The target is a bacterial DUF2384 domain-containing protein.

Target sequence: MTFAQKKASISFLQGLRENGIISPRLFAEQFRVDLETLADLAHVPPEAISHVPESELLQDYMRNAASVISTLLESSDLDIERAITWFRHAPLIELGGATAEHYVSQGKTASVHGYVLTLAAGATG

Starting nanobody binder, numbered sequentially along the chain: EVQLVESGGGLVQPGGSLTLSCAASGSTIGIVTMAWYRQAPGKKRELVAGIDTSGGTKYMDSVKGRFTISRDNAKNSVYLQMNSLRAEDTAVYYCAAEVIRGFDFNKYWGQGTLVTVSS

Here is the predicted structure of the unmutated complex.
Amino acid sequence: MTFAQKKASISFLQGLRENGIISPRLFAEQFRVDLETLADLAHVPPEAISHVPESELLQDYMRNAASVISTLLESSDLDIERAITWFRHAPLIELGGATAEHYVSQGKTASVHGYVLTLAAGATG
Amino acid sequence: EVQLVESGGGLVQPGGSLTLSCAASGSTIGIVTMAWYRQAPGKKRELVAGIDTSGGTKYMDSVKGRFTISRDNAKNSVYLQMNSLRAEDTAVYYCAAEVIRGFDFNKYWGQGTLVTVSS
């Protein structure tokens, strides 16, 4: 991990926060999802986005998704735009072909991290 | 390797319509975006419209409301419906596909199809 990778990761994480929590609005903008989709991914009702943005389920999903992006930025040459595209759209063949977005929504964040680190280890070889 | 074959270009009068088609073949697993670009003589190639795997679309401002991109996953194909055509839409139109494998992002291009809008 280079200094530039670490700086990009820190800048990304800071850009999601507002008033001491991860902002669902800033998160949705960065991840290019609408708020209804975010609610579905986090398994909360859509009204929770505005009424209880600090809810533990919502914050856990956003934190886990952001942690995968952070790992991508720190362990690869992907910029933020490509990291988000990877997270949302790349099929993770070795995990079953769904996206990282799907696996994080299903509580499988640790498997996604392991997959990212395995890919990064092959790239450094 | 991904191969892209465009079709549907031609000569059309102002105000007319055309549908461009692009069929992808080869190693199509991992295609995450398909898009249409165009290039007029003496100008840079520019993005016209794109569609991702979740059905999200993106359009350049000058074609919004006139052009519609769509996809047919069963045929590995993308379409550009062009309505209300204008002389400034005259260009060679190129199909492009972005493919992600591991951390590798690769972009593939078709040969292009000419659209001429003229009286």
């Amino acid at each position: 991990m280079t200094f530039a990778q670490k700086k990009a990761s820190i800048s990304f994480l800071q850009g999601l926060r507002e008033n001491g929590i991860i902002s669902p609005r800033l998160f949705a903008e960065q991840f290019r999802v609408d708020l209804e989709t975010l609610a579905d991914l986090a398994h909360v009702p859509p009204e929770a986005i505005s009424h209880v943005p600090e809810s533990e389920l919502l914050q856990d999903y956003m934190r886990n998704a952001a942690s995968v992006i952070s790992t991508l930025l720190e362990s690869s040459d992907l910029d933020i735009e490509r990291a988000i595209t990877w997270f949302r759209h790349a099929p993770l063949i070795e995990l079953g072909g769904a996206t990282a977005e799907h696996y994080v929504s299903q509580g499988k964040t640790a498997s996604v991290h392991g997959y990212v680190l395995t890919l990064a280890a092959g790239a450094t070889g | 390797e991904v191969q892209l074959v465009e079709s549907g270009g031609g000569l059309v009068q102002p105000g007319g319509s055309l549908t461009l088609s692009c069929a992808a073949s080869g190693s199509t697993i991992g295609i995450v975006t398909m898009a249409w670009y165009r290039q007029a003589p003496g100008k840079k190639r520019e993005l016209v419209a794109g569609i991702d795997t979740s059905g999200g679309t993106k359009y350049m401002d000058s074609v919004k409301g006139r052009f519609t991109i769509s996809r047919d996953n069963a045929k590995n194909s993308v379409y550009l419906q062009m309505n209300s055509l204008r002389a400034e839409d005259t260009a060679v139109y190129y199909c492009a596909a972005e493919v992600i494998r591991g951390f590798d992002f690769n972009k593939y291009w078709g040969q292009g199809t000419l659209v001429t809008v003229s009286s």

All structures and binding changes described here are a model's predictions rather than measurements.

The first variant is T53A+G102F. In the starting binder, T53 in CDR2 hydrogen-bonds to target H89, and the backbone of G102 in CDR3 hydrogen-bonds to target W86. Computed binding goes down, and the starting design remains the running best. The model cannot place the variant reliably. Alanine lacks threonine's hydroxyl, and phenylalanine may crowd a closely fitted backbone, so either mutation could be responsible.

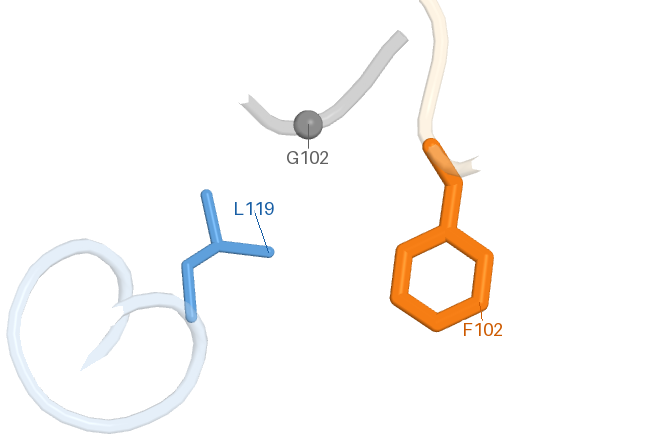
G102F laid onto the earlier pose near target L119, with the old side chain in gray, the new one in orange and the target in blue. Each close-up shows one of several predicted models, with close polar atoms joined by dashes; the text goes by what most predictions agree on, which may be fewer bonds.

V32E+F103S changes binder V32 in CDR1, which rests against target H89, and binder F103 in CDR3, which sits among target L72, S76, L78, W86, V116, L119 and A120. Predicted affinity is far lower, and no dependable complex emerges. Serine probably leaves a largely hydrophobic pocket unfilled, while glutamate brings charge to a packing contact. Their effects cannot be separated.

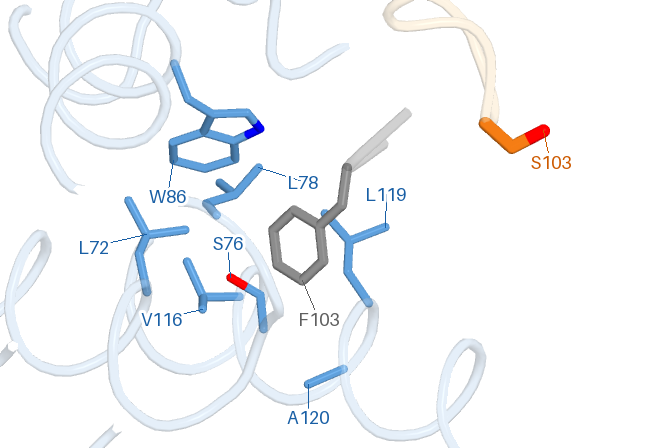
F103S overlaid on the earlier pose, with target residues including L72, W86 and L119.

F103A alone replaces the ring in that same pocket with a methyl group. The mutation is computed to be unfavorable, and the binder's placement is uncertain. Since alanine is still nonpolar, the result suggests that the pocket also needs a side chain long enough to reach its walls.

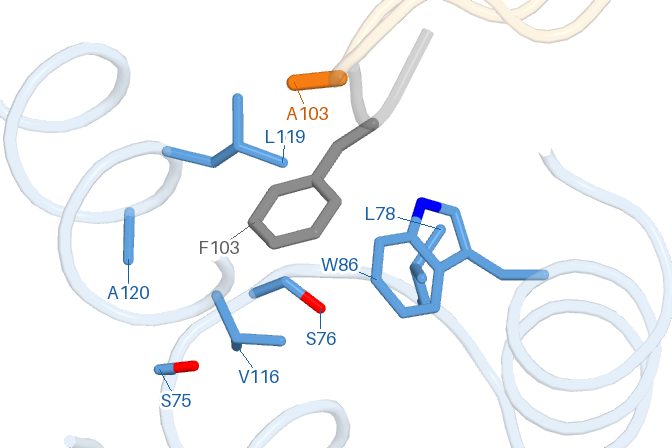
F103A on the earlier pose, among target residues including L78, W86 and L119.

K107D reverses the charge of a CDR3 residue that has no consistent contact with the target. Computed binding goes up, and this variant becomes the running best. D107 has no steady partner in this model either, so direct contacts do not explain the gain. A better electrostatic match to the nearby target surface is one possibility.

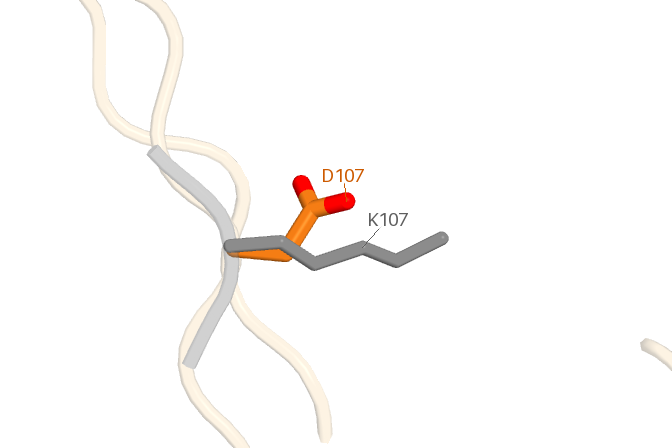
K107D, with no target residue close enough to be drawn.

With K107D carried forward, S54Y+I100M alters binder S54 in CDR2, which only grazes target H89, and binder I100 in CDR3, which lies against target W86 and A90. By the model, this variant is much less likely to bind, and its contacts cannot be assigned with confidence. Both replacements reach farther than the originals, so crowding at either site is a plausible cause.

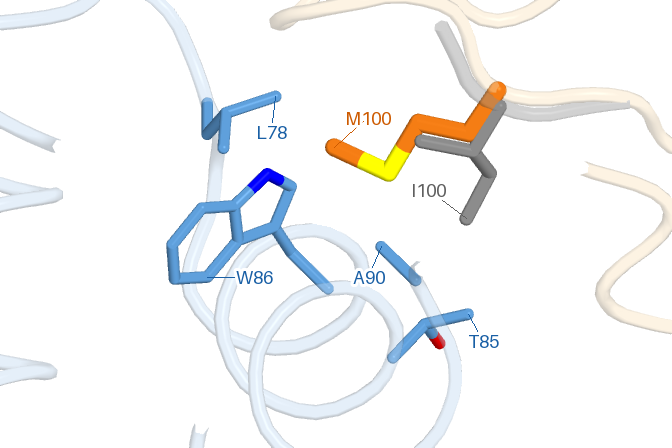
I100M beside target L78, T85, W86 and A90.

F103E puts glutamate in place of the binder ring that lies between target L78, W86, L119 and their neighbors. Computed binding drops sharply, with no reliable bound arrangement. Burying a carboxylate among mostly nonpolar side chains means stripping away its water with little compensation, which probably explains the penalty.

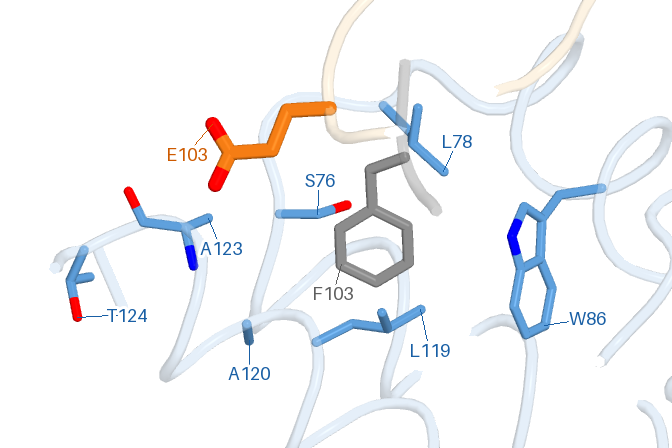
F103E superimposed on the earlier pose, with target residues including L78, W86, L119 and A120.

In S54N+G102P, the binder residues replaced are the serine at the edge of target H89 and the glycine whose backbone bonds to target W86. The pair is computed to be strongly unfavorable, and the model settles on no clear complex. Proline restricts backbone angles and has no amide hydrogen, so it could disrupt the loop at W86, although S54N may contribute.

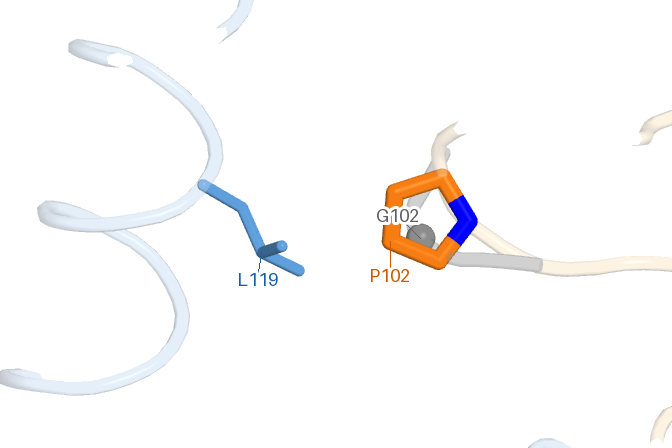
G102P laid onto the earlier pose near target L119.

T33I changes a CDR1 threonine that makes no lasting target contact. Predicted affinity is about the same, and the running best keeps only K107D. I33 also stays clear of the target, while binder I100 gains a contact with target T85. The position appears to tolerate a larger nonpolar group, but the added contact brings no evident benefit.

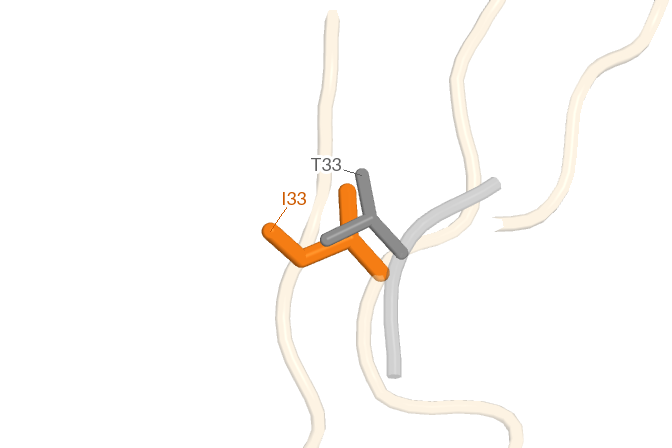
T33I, with no target residue near enough to appear.

F105Q replaces a CDR3 phenylalanine that lies across target L78, R82 and T85. The model finds this variant far less likely to bind and cannot position it with confidence. A flat ring can cover leucine and the nonpolar parts of arginine and threonine, a role that a flexible, polar glutamine probably fills poorly.

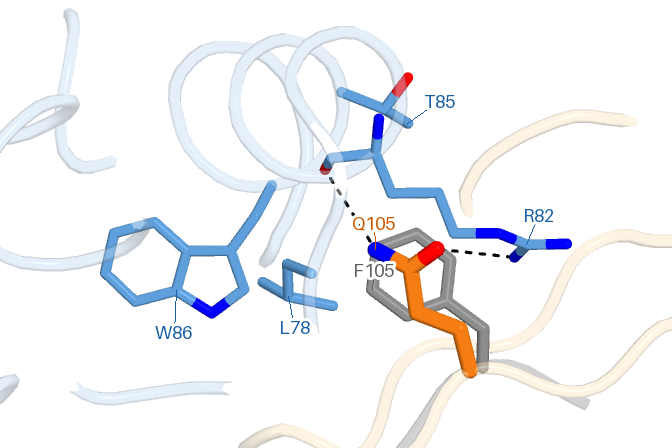
F105Q with target L78, R82, T85 and W86.

G102I adds a branched side chain where the binder backbone hydrogen-bonds to target W86. Computed binding falls steeply, leaving no trustworthy structure of the complex. This single mutation shows that position 102 is sensitive in its own right. Together with the phenylalanine and proline variants, it suggests that the loop needs glycine's small size or its backbone freedom.

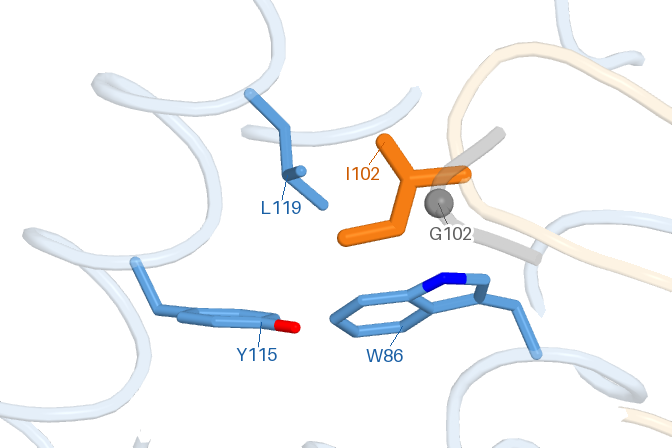
G102I overlaid on the earlier pose, with target W86, Y115 and L119.

V32T exchanges a methyl for a hydroxyl on the binder residue resting against target H89. Computed binding is essentially unchanged, and the mutation is not kept. T32 still leans on H89, probably because threonine preserves the size and branching of valine.

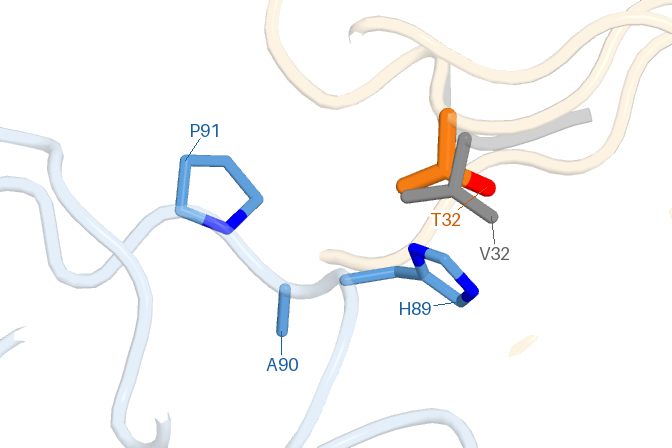
V32T next to target H89, A90 and P91.

V32W+F105I changes that same neighbor of target H89, along with the binder ring covering target L78, R82 and T85. Predicted affinity is much lower, and the binding geometry is unresolved. Tryptophan may be too large for a site that accepts valine and threonine, and isoleucine may cover less of the target than phenylalanine does. Neither effect is isolated here.

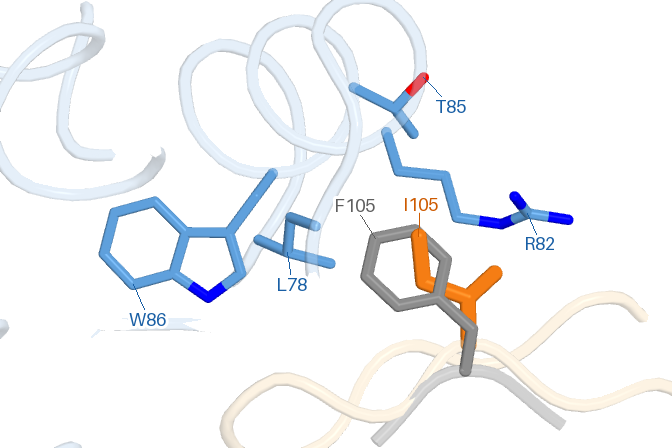
F105I beside target L78, R82, T85 and W86.

T33I+F103L combines a mutation at binder T33, which has no steady contact, with one at binder F103, in the pocket lined by target L72, S76, L78, W86, V116, L119 and A120. The pair is computed to be favorable, and both mutations join K107D in the running best. L103 touches only target W86, L119 and A120. Binder I33 brushes target T85, which binder I100 now also contacts. Because T33I alone is neutral, the gain probably depends on F103L, by itself or in combination. Leucine seems to supply the nonpolar bulk that alanine, serine and glutamate lack, and may seat more easily than a rigid ring.

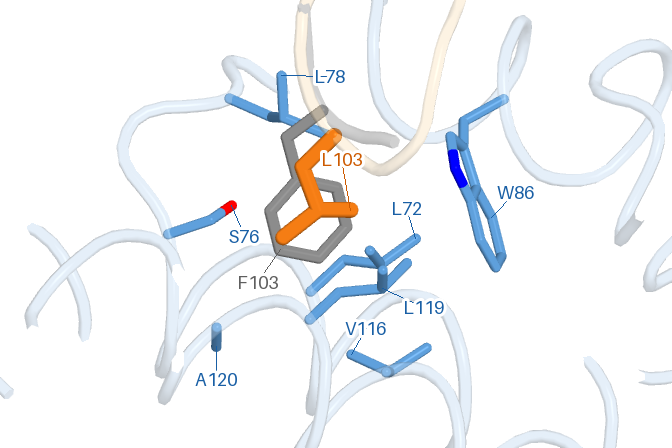
F103L among target L72, S76, L78, W86, V116, L119 and A120.

D52T+G56R alters two CDR2 residues: D52 lies against target H89, and G56 has no regular partner. Computed binding goes down, so the running best stands. T52 still touches H89, but binder T53 loses its hydrogen bond to that histidine, and binder I100 parts from target T85. The new R56 sits close to target R88. Repulsion between the arginines and a disturbed fit around H89 could both contribute.

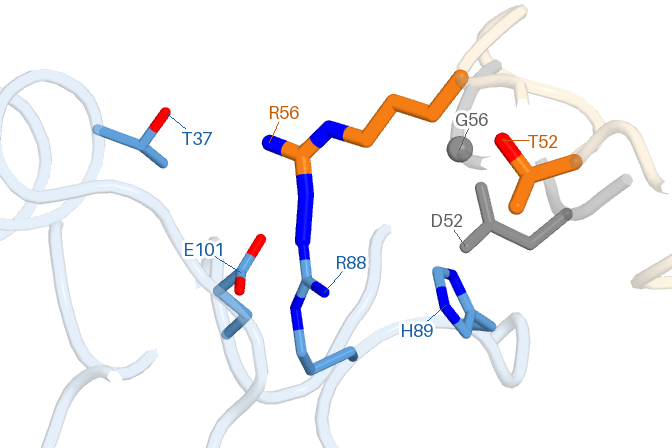
D52T+G56R with target T37, R88, H89 and E101.

D52H+T53Y replaces both the binder aspartate that rests on target H89 and the threonine that hydrogen-bonds to it. By the model, binding becomes far less likely. H52 makes only glancing contact with H89, Y53 finds no stable partner, and binder I100 loses target T85 and W86. The two rings probably cannot fit around the histidine as the short polar residues do, and the disturbance appears to reach CDR3.

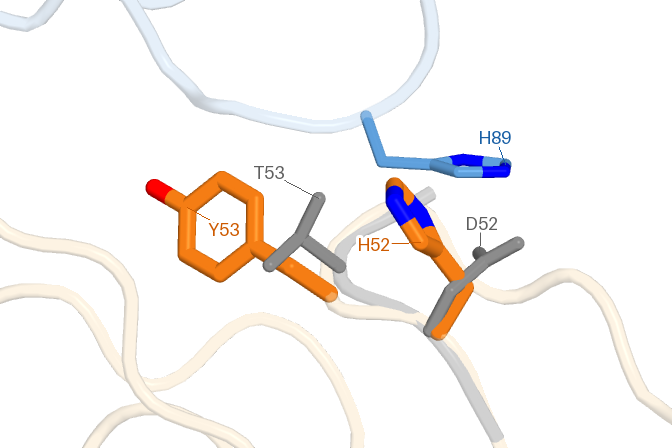
D52H+T53Y near target H89, with the old binder laid onto the new pose.

I29S+G56S places serine at binder I29 in CDR1, which lightly touches target P91 and I93 in the running best, and at binder G56, which has no steady contact. Predicted affinity is lower. Neither serine engages the target, and the contact between binder I100 and target T85 disappears. The cost may come from losing a peripheral hydrophobic contact, from losing glycine's flexibility, or from both.

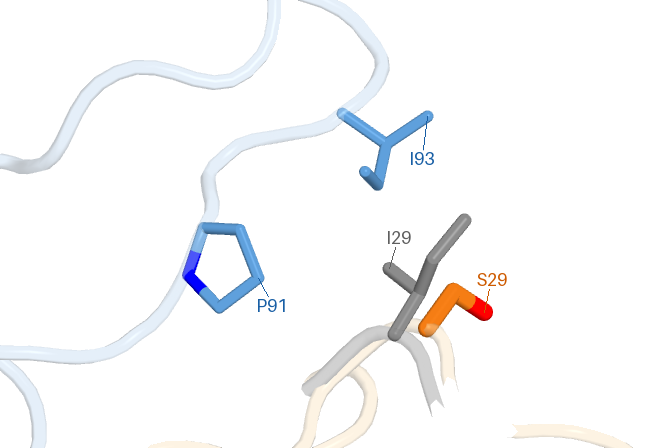
I29S with target P91 and I93.

N106T changes a CDR3 asparagine without a persistent target contact. Computed binding holds about level, and the running best is unchanged. T106 likewise makes no steady contact, consistent with a position that contributes little directly.

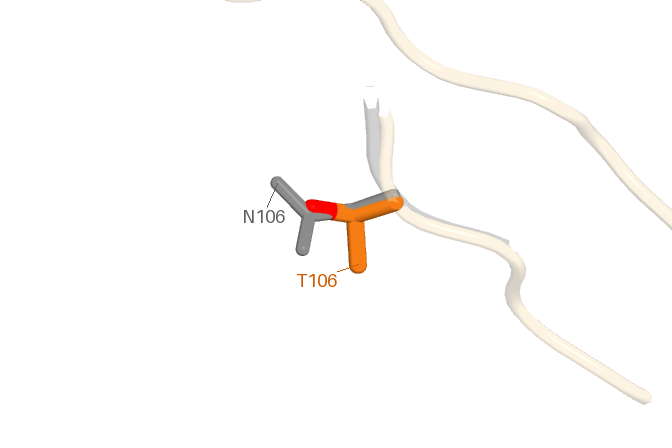
N106T, with no target residue within drawing range.

I100V removes one carbon from the binder side chain that meets target T85, W86 and A90. Predicted affinity is higher, and the variant becomes the running best. V100 retains only A90, but binder V32 gains target T85 and A90, and binder I33 now rests against T85. The shorter side chain probably lets CDR1 settle closer to the target, trading local contacts for a better overall fit.

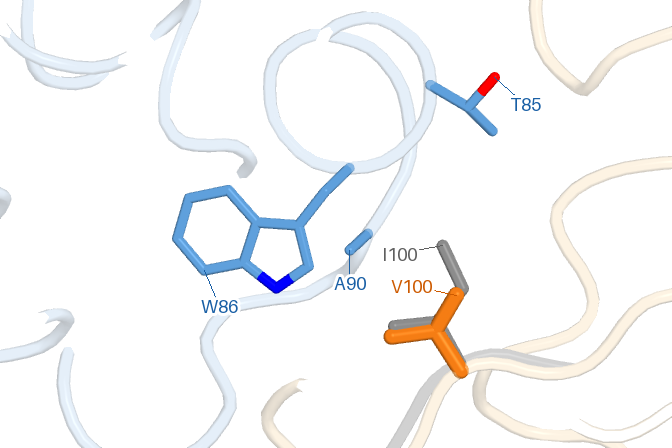
I100V beside target T85, W86 and A90.

The best design overall is T33I+I100V+F103L+K107D, with a confidently modelled interface and much higher predicted affinity than the starting binder.

Final sequence: EVQLVESGGGLVQPGGSLTLSCAASGSTIGIVIMAWYRQAPGKKRELVAGIDTSGGTKYMDSVKGRFTISRDNAKNSVYLQMNSLRAEDTAVYYCAAEVVRGLDFNDYWGQGTLVTVSS

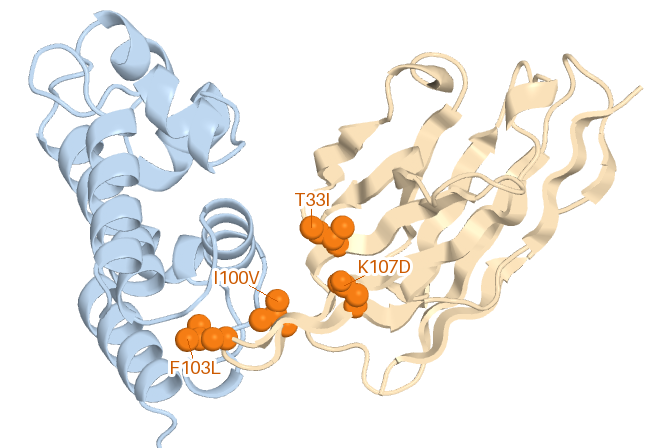
The final complex, with the target in pale blue, the binder in pale orange and the side chains that differ from the start as orange spheres.

Against this target, the predictions favor a CDR3 that presents two substantial hydrophobic side chains next to a glycine. Binder position 103 meets target W86, L119 and A120, where leucine suits the pocket and phenylalanine is accepted. Binder F105 covers target L78, R82, T85 and W86 and appears best left aromatic. G102 supplies the backbone hydrogen bond to W86, and a compact valine at position 100 contacts target A90. In the final model, binder E98 and D107 both form salt bridges with target R82, which suggests that acidic residues suit this edge and may account for the benefit of K107D.

Around target H89, the predictions favor small side chains: polar D52 and T53 on the binder for hydrogen bonds, and valine or the similarly shaped threonine at position 32 for packing. Binder I33 adds a nonpolar contact with target T85. The model disfavors replacing G102, putting a very small or charged residue at 103, and making 105 polar. Paired mutations also argue, less directly, against large rings near target H89, positive charge beside target R88, and giving up binder I29. Overall, computed binding appears to depend more on how well the loops fit together on the target than on how many residues any one side chain touches.